Side chains at the interface of a minibinder and a fungal sulfhydryl oxidase

Our target is a fungal sulfhydryl oxidase, an enzyme that forms disulfide bonds. The site is a helical surface flanked by loops, where nonpolar patches lie among polar and charged groups. All the structures and binding effects here are computed, and none is measured.

The target sequence is: MNNATIKAEIGRSTWKLLHTMVAQYPEDPKDDERAALEQFITLLSRLYPCGECAEHFQLLLDKYPPQTSSRISASQWACAIHNKVNERLGKDIFNCADIEQKYQCGCEEDSVDNQTTTKH

We start from this 73-residue minibinder: QSTIRDRIAFYREIMVLQGIEDRSLQRRFFEDLLEDARRDGADPAIIARLEQILRDSGDPDFDFEEAFRELLA

The predicted pose of the binder on its target:
């Protein structure tokens, strides 16, 4: 079994899920929706199937808790955290100004899939 | 849990490190901070300062980075 390949695929898929989730997050979330997002991210950090990656993400969450007050704040938080992980790994940094559009809910279909998968 | 001061510092870090110059995005950060400050019962002085920042941000010369620095001072 190629463990390194599986870890890379899980990482890319997890980021895609997270960015897509926050891009569809309510602009005006209710208290239970804010709690659900915070709890999901916390549990993800504890259960992530790479102990070193999970520990680093937990340290990031302690310093930079999820911002759940709006879709824009959650999306910018996710992008900033992703960039901190990429910086640690020596990977490219995203421009967070358009992160919401990159992972949007399907209102625009013309470029959503290829930009994300090719920029690894 | 993070305090309003921690959130202010993080939003400033996002704005500076990500090079966000879009004034509507910068203003939205302060709107979200104000909502959280009110919800969390933050120091009334911080709430009043955030309210003033948003009122003043209609000025095209308004400097959002300076506003973050003054809040964190």
């Amino acid at each position: 079994m190629n463990n390194a390949t599986i870890k890379a695929e899980i990482g890319r898929s997890t980021w895609k899920l997270l960015h897509t989730m926050v891009a569809q997050y309510p602009e005006d979330p209710k208290d239970d929706e804010r709690a659900a997002l915070e709890q999901f991210i916390t549990l993800l950090s504890r259960l992530y199937p790479c102990g070193e990656c999970a520990e680093h993400f937990q340290l990031l969450l302690d310093k930079y808790p999820p911002q759940t007050s709006s879709r824009i704040s959650a999306s910018q938080w996710a992008c900033a955290i992703h960039n901190k992980v990429n910086e640690r790994l020596g990977k490219d940094i995203f421009n967070c100004a358009d992160i919401e559009q990159k992972y949007q809910c399907g209102c625009e279909e013309d470029s959503v899939d290829n930009q994300t998968t090719t920029k690894h | 849990q993070s305090t309003i001061r921690d959130r202010i510092a993080f939003y400033r870090e996002i704005m500076v490190l990500q090079g966000i110059e879009d004034r509507s995005l910068q203003r939205r950060f302060f709107e979200d901070l104000l909502e959280d400050a009110r919800r969390d019962g933050a120091d009334p002085a911080i709430i009043a300062r955030l309210e003033q920042i948003l009122r003043d941000s209609g000025d095209p010369d308004f400097d959002f980075e300076e506003a973050f620095r003054e809040l964190l001072a």

On the binder's first helix, Phe10 and Ile14 cover a target patch that includes Tyr64, Trp77 and Ala80, while the second helix lies over target Ile72. Each mutant is compared with the parent sequence, the best design so far. Swapped residues always belong to the binder, and the residues they touch belong to the target.

We begin with tryptophan in place of Leu25, which rests against Ile72 from the second helix. The swap is predicted to be advantageous, and we keep it. Tryptophan retains Ile72 and also reaches Ala97, probably burying more surface, although binder Ile14 loses touch with Ala80.

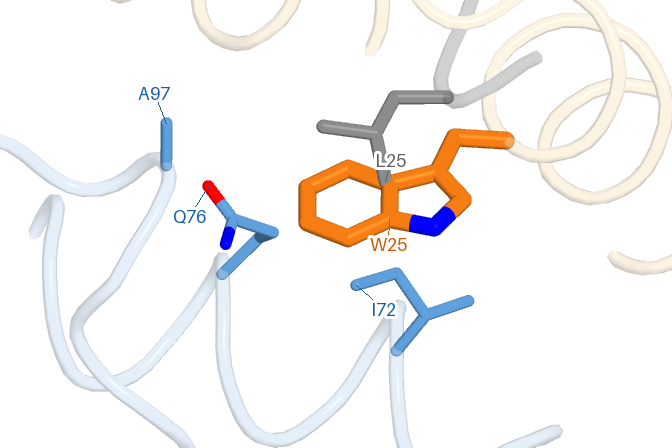
Tryptophan (orange) in place of Leu25 (gray), with target Ile72, Gln76 and Ala97 in blue. Only one of the repeated predictions is pictured each time, with dashes for its possible hydrogen bonds; the text counts only contacts that most of the models share.

Next comes tyrosine in place of Gln18, a first-helix residue touching Ala80 and Cys96. This comes out ahead in the prediction and joins the parent sequence. The ring lies against Asn95 and Cys96, and a hydrogen bond forms to Asn83, so a broad side chain with a polar tip seems to suit this spot.

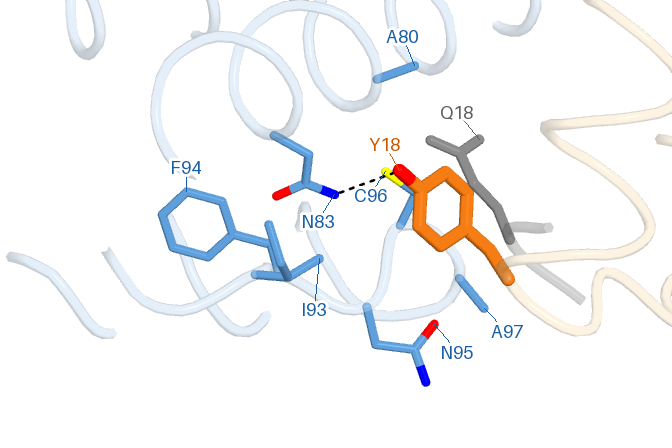
Tyrosine in place of Gln18, with target Ala80, Asn83, Asn95 and Cys96.

Now consider leucine in place of Phe29, which meets Gln76 from the second helix. The calculation strongly disfavors it and finds no reliable binding arrangement. Packing may be disturbed, but we have no contacts to tell us how.

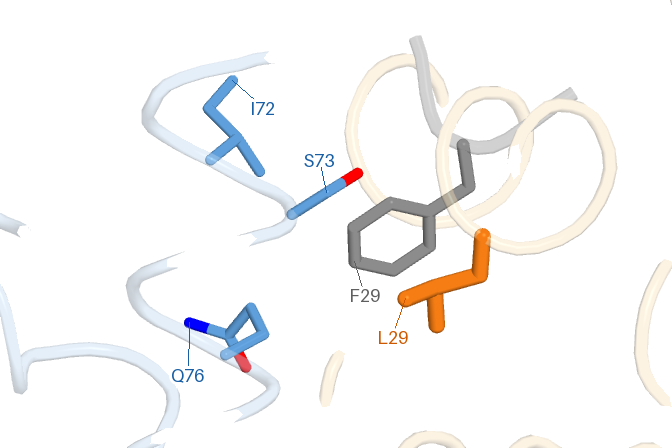
Leucine in place of Phe29, with target Ile72, Ser73 and Gln76.

The next mutant has lysine in place of Ile14, which touches Gln76 and Ala80, and tryptophan in place of Tyr18, the partner of Asn83. It is predicted to be very damaging, with no dependable placement on the target. A buried charge or an oversized ring could be responsible.

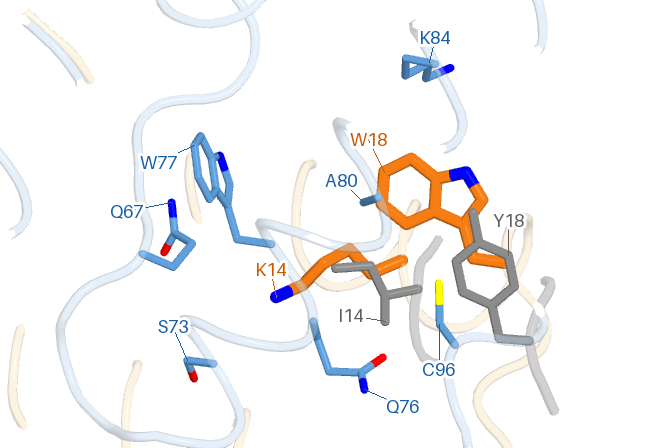
Lysine in place of Ile14 and tryptophan in place of Tyr18, with target Gln76, Trp77, Ala80 and Cys96.

On the second helix, we put lysine in place of Arg28 and methionine in place of Glu35. The arginine hydrogen-bonds to the Glu27 backbone, pairs with target Asp28 and lies along Ser70 and Ile72, while the glutamate pairs with Arg34. This mutant falls far behind in the prediction. Both new side chains merely graze the target, and the lost salt bridges are a plausible cause.

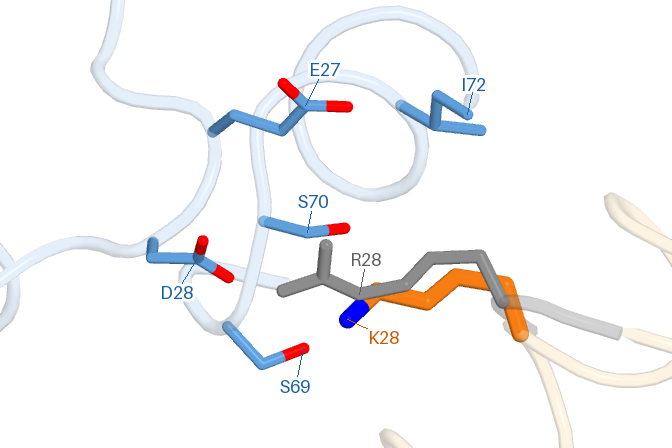
Lysine in place of Arg28, with target Glu27, Asp28, Ser70 and Ile72.

On the first helix, take tyrosine in place of Glu13, which forms a salt bridge with Lys84, and phenylalanine in place of Tyr18, which hydrogen-bonds to Asn83. The pair is expected to reduce affinity sharply. No convincing complex emerges, perhaps because both polar links are removed at once.

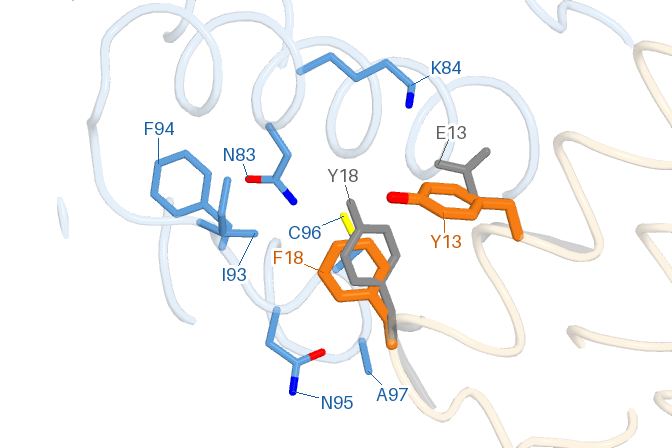
Tyrosine in place of Glu13 and phenylalanine in place of Tyr18, laid onto the earlier design's pose, with target Asn83, Lys84 and Cys96.

Then we have phenylalanine in place of Trp25 and tyrosine in place of Arg28. Both old residues touch Ile72, and the arginine also holds target Glu27 and Asp28. The calculation heavily disfavors this mutant and leaves its position uncertain. Either the smaller ring at 25 or the missing charge at 28 might matter.

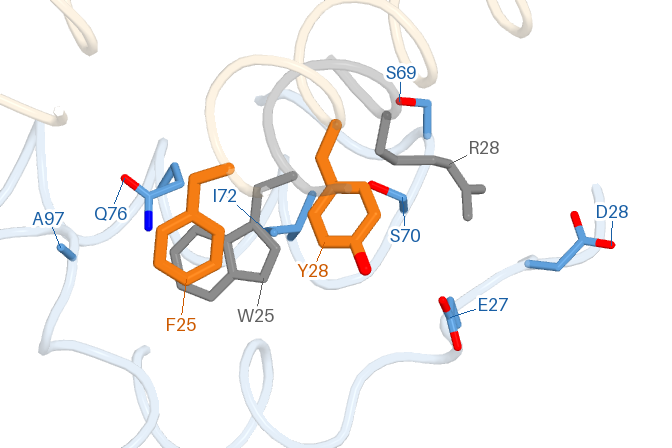
Phenylalanine in place of Trp25 and tyrosine in place of Arg28, with target Asp28, Ile72 and Ala97.

Another mutant carries histidine in place of Tyr11, which touches Gln67 and hydrogen-bonds to Ser73 from the first helix, and threonine in place of Tyr18, which bonds to Asn83. It comes out far behind in the prediction. Histidine bonds to Gln67 and threonine touches Gln76 and Cys96, apparently a poor exchange for the tyrosines' hydrogen bonds and reach.

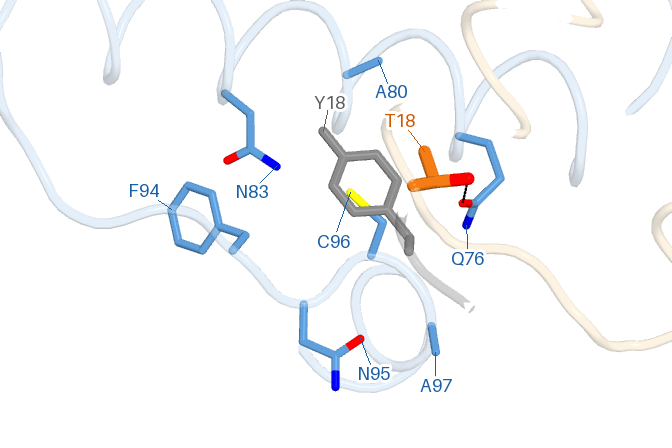
Threonine in place of Tyr18, with target Gln76, Asn83 and Cys96.

What about histidine in place of Glu13, the partner of Lys84? This is predicted to be very damaging. Histidine only brushes the lysine, and binder Phe10 loses contact with it too. As a single swap, this suggests that the negative charge matters here.

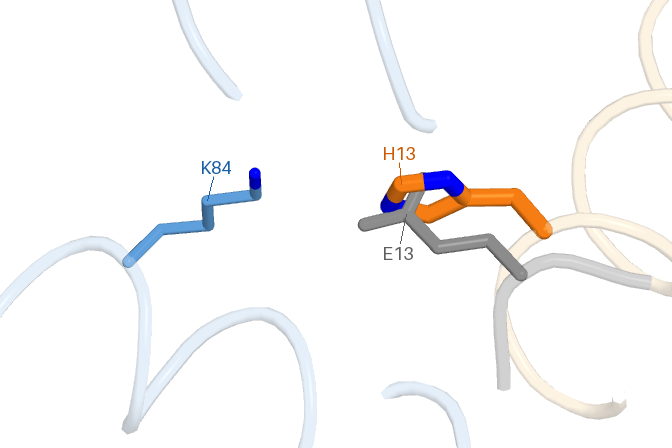
Histidine in place of Glu13, with target Lys84.

In the binder's loops, we put methionine in place of Ser2, which touches Pro65, and valine in place of Ile20, which touches Gln76. The calculation favors the pair, and both are carried forward. Methionine spans Tyr64 and Pro65, and valine settles against Cys96. Added nonpolar contact from either may explain the gain, which comes even as binder Tyr18 trades its Asn83 hydrogen bond for simple packing.

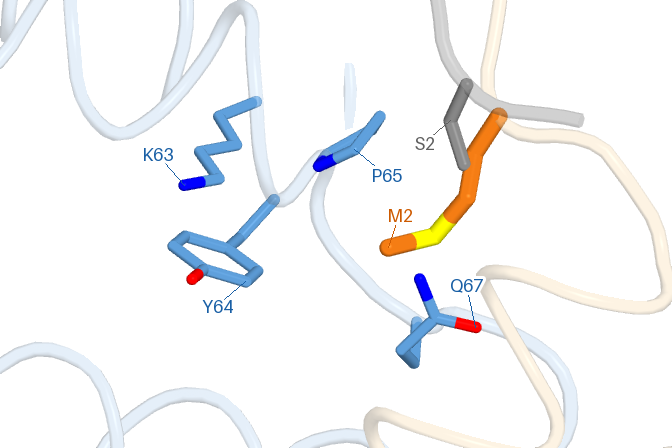
Methionine in place of Ser2, with target Tyr64, Pro65 and Gln67.

Next is arginine in place of Gly19, a loop residue just within reach of Asn95 and Ala97, with aspartate in place of Arg28, the partner of target Asp28. This is expected to reduce affinity greatly. The new arginine adds no firm contact, and the aspartate only skims Ile72. Putting an acid near target Glu27 and Asp28 is the likelier problem.

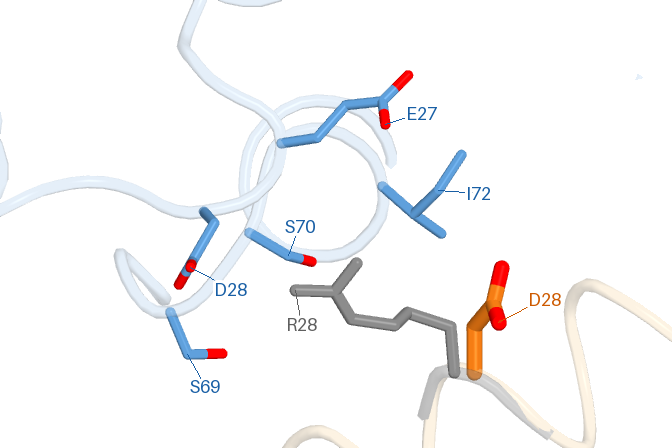
Aspartate in place of Arg28, with target Glu27, Asp28 and Ile72.

Now take aspartate in place of Tyr18 and leucine in place of Arg28. In this parent sequence the tyrosine contacts Ala80, Asn83, Ile93 and Cys96, and the arginine still holds the acidic patch. The mutant is strongly disfavored by the calculation, which cannot place it reliably. Losing the ring and losing the charge could both contribute.

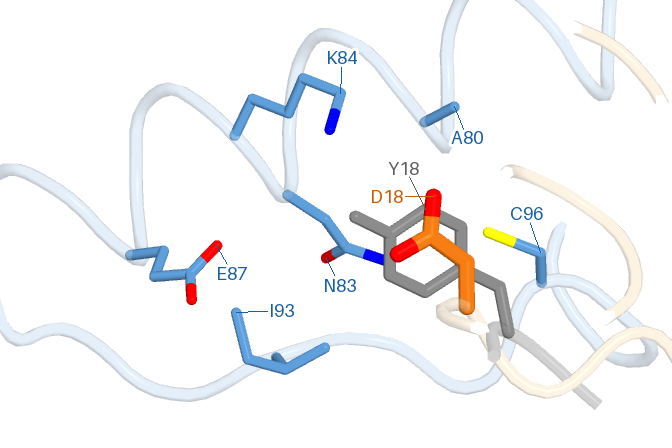
Aspartate in place of Tyr18, with target Ala80, Asn83, Glu87 and Ile93.

Valine in place of Arg28, on its own, changes the residue touching target Glu27, Asp28, Ser70 and Ile72. It comes out behind in the prediction. Valine keeps only Ile72, suggesting that arginine's reach and polar end add something beyond packing.

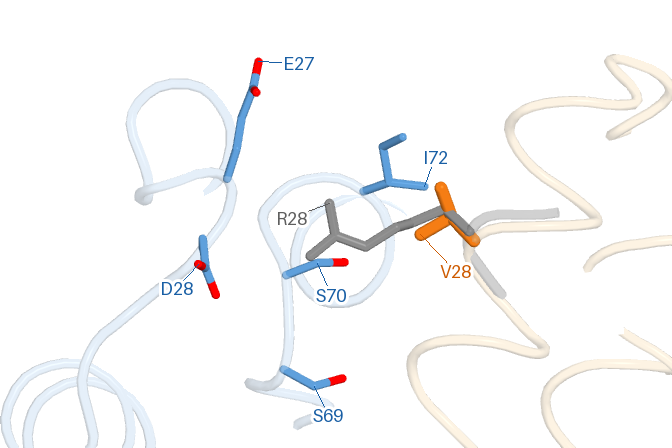
Valine in place of Arg28, with target Glu27, Asp28, Ser70 and Ile72.

We then combine arginine in place of Tyr18, which lies among Ala80, Asn83, Ile93 and Cys96, with isoleucine in place of Trp25, which spans Ile72, Gln76 and Ala97. This is predicted to be very damaging. Arginine gains a salt bridge to Glu87 but gives up Ala80 and Ile93, and isoleucine keeps only Gln76. The new charge pair seemingly cannot make up for the lost aromatic surface.

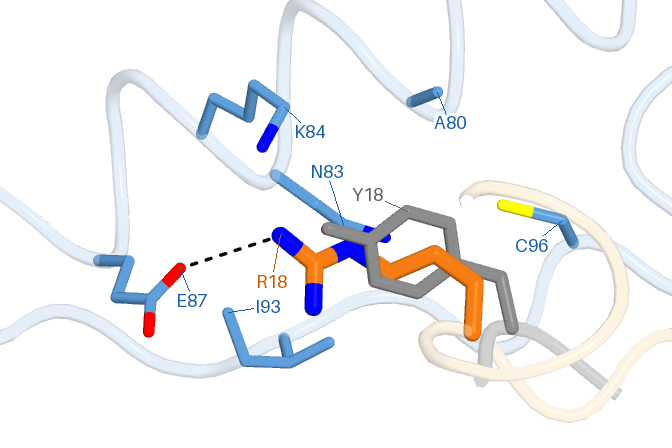
Arginine in place of Tyr18, with target Asn83, Glu87, Ile93 and Cys96.

Consider alanine in place of Val20, which rests on Cys96, with aspartate in place of Arg39, a second-helix residue that pairs with Asp31 but sits near the like-charged Arg34. The mutant lands far behind in the prediction. Alanine scarcely reaches Gln76 and aspartate finds no steady partner, so the lost contacts probably outweigh any relief from repulsion.

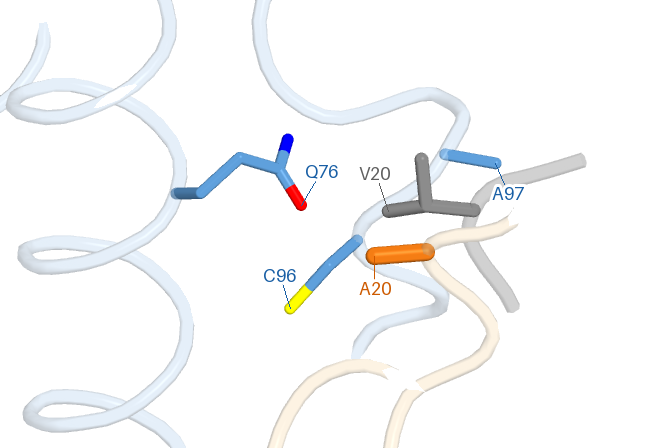
Alanine in place of Val20, with target Gln76, Cys96 and Ala97.

Now we put lysine in place of Arg7, which hydrogen-bonds to Gln67 from the first helix, and valine in place of Phe29, which touches Ile72 and Gln76. Together they are expected to enhance affinity, and we keep both. The binder shifts: lysine bonds to Ser69 and Ser73, binder Tyr11 reaches Gln76, binder Ile14 reaches Cys96, and valine just grazes Ile72. The new seating may explain why a smaller residue at 29 is accommodated here when leucine alone is not, though we cannot separate the two swaps.

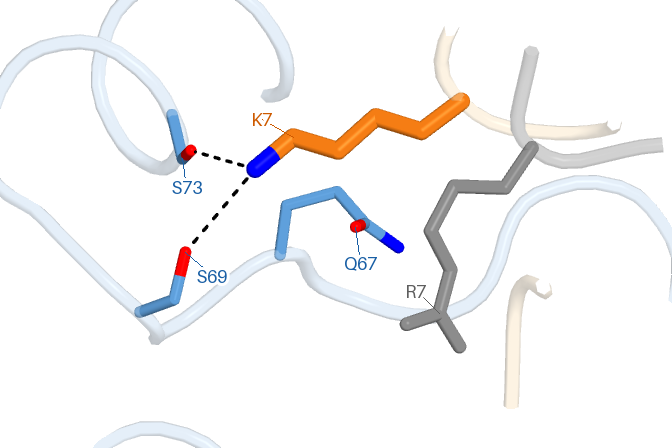
Lysine in place of Arg7, with target Gln67, Ser69 and Ser73.

That mutant is the best design overall, far ahead of the start in the prediction and with a confidently modelled interface. It carries Met2, Lys7, Tyr18, Val20, Trp25 and Val29.

Its sequence is: QMTIRDKIAFYREIMVLYGVEDRSWQRRVFEDLLEDARRDGADPAIIARLEQILRDSGDPDFDFEEAFRELLA

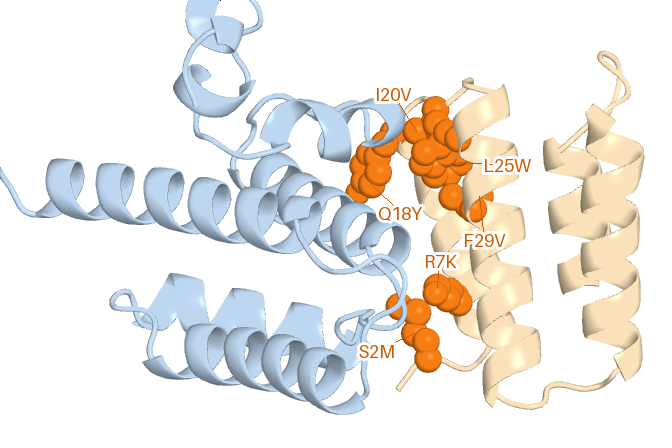
The whole final complex, with the target pale blue, the binder pale orange and side chains that differ from the start as orange spheres.

So what does this target want? The predictions favor tyrosine at binder position 18, between the target's Ala80 helix and Cys96 loop, and tryptophan at 25, reaching Ala97. Each is supported by a single swap, and in the final model they also hydrogen-bond to target Glu87 and Gln76, respectively. Binder Phe10 and Ile14 supply the nonpolar center, while binder Tyr11 and Asp32 bond to target Ser73.

Around that center, the predictions favor glutamate at 13, facing target Lys84, and arginine at 28, which ends up lying on target Ile72 and pairing with target Glu100. Methionine at 2 with valine at 20, and lysine at 7 with valine at 29, are supported only as pairs. The calculations argue against removing the charges at 13 and 28 or introducing leucine alone at 29. With less certainty, because those swaps come in combinations, they also argue against placing a charge at 14, trimming 20 to alanine, or replacing the aromatic side chains at 11, 18 and 25.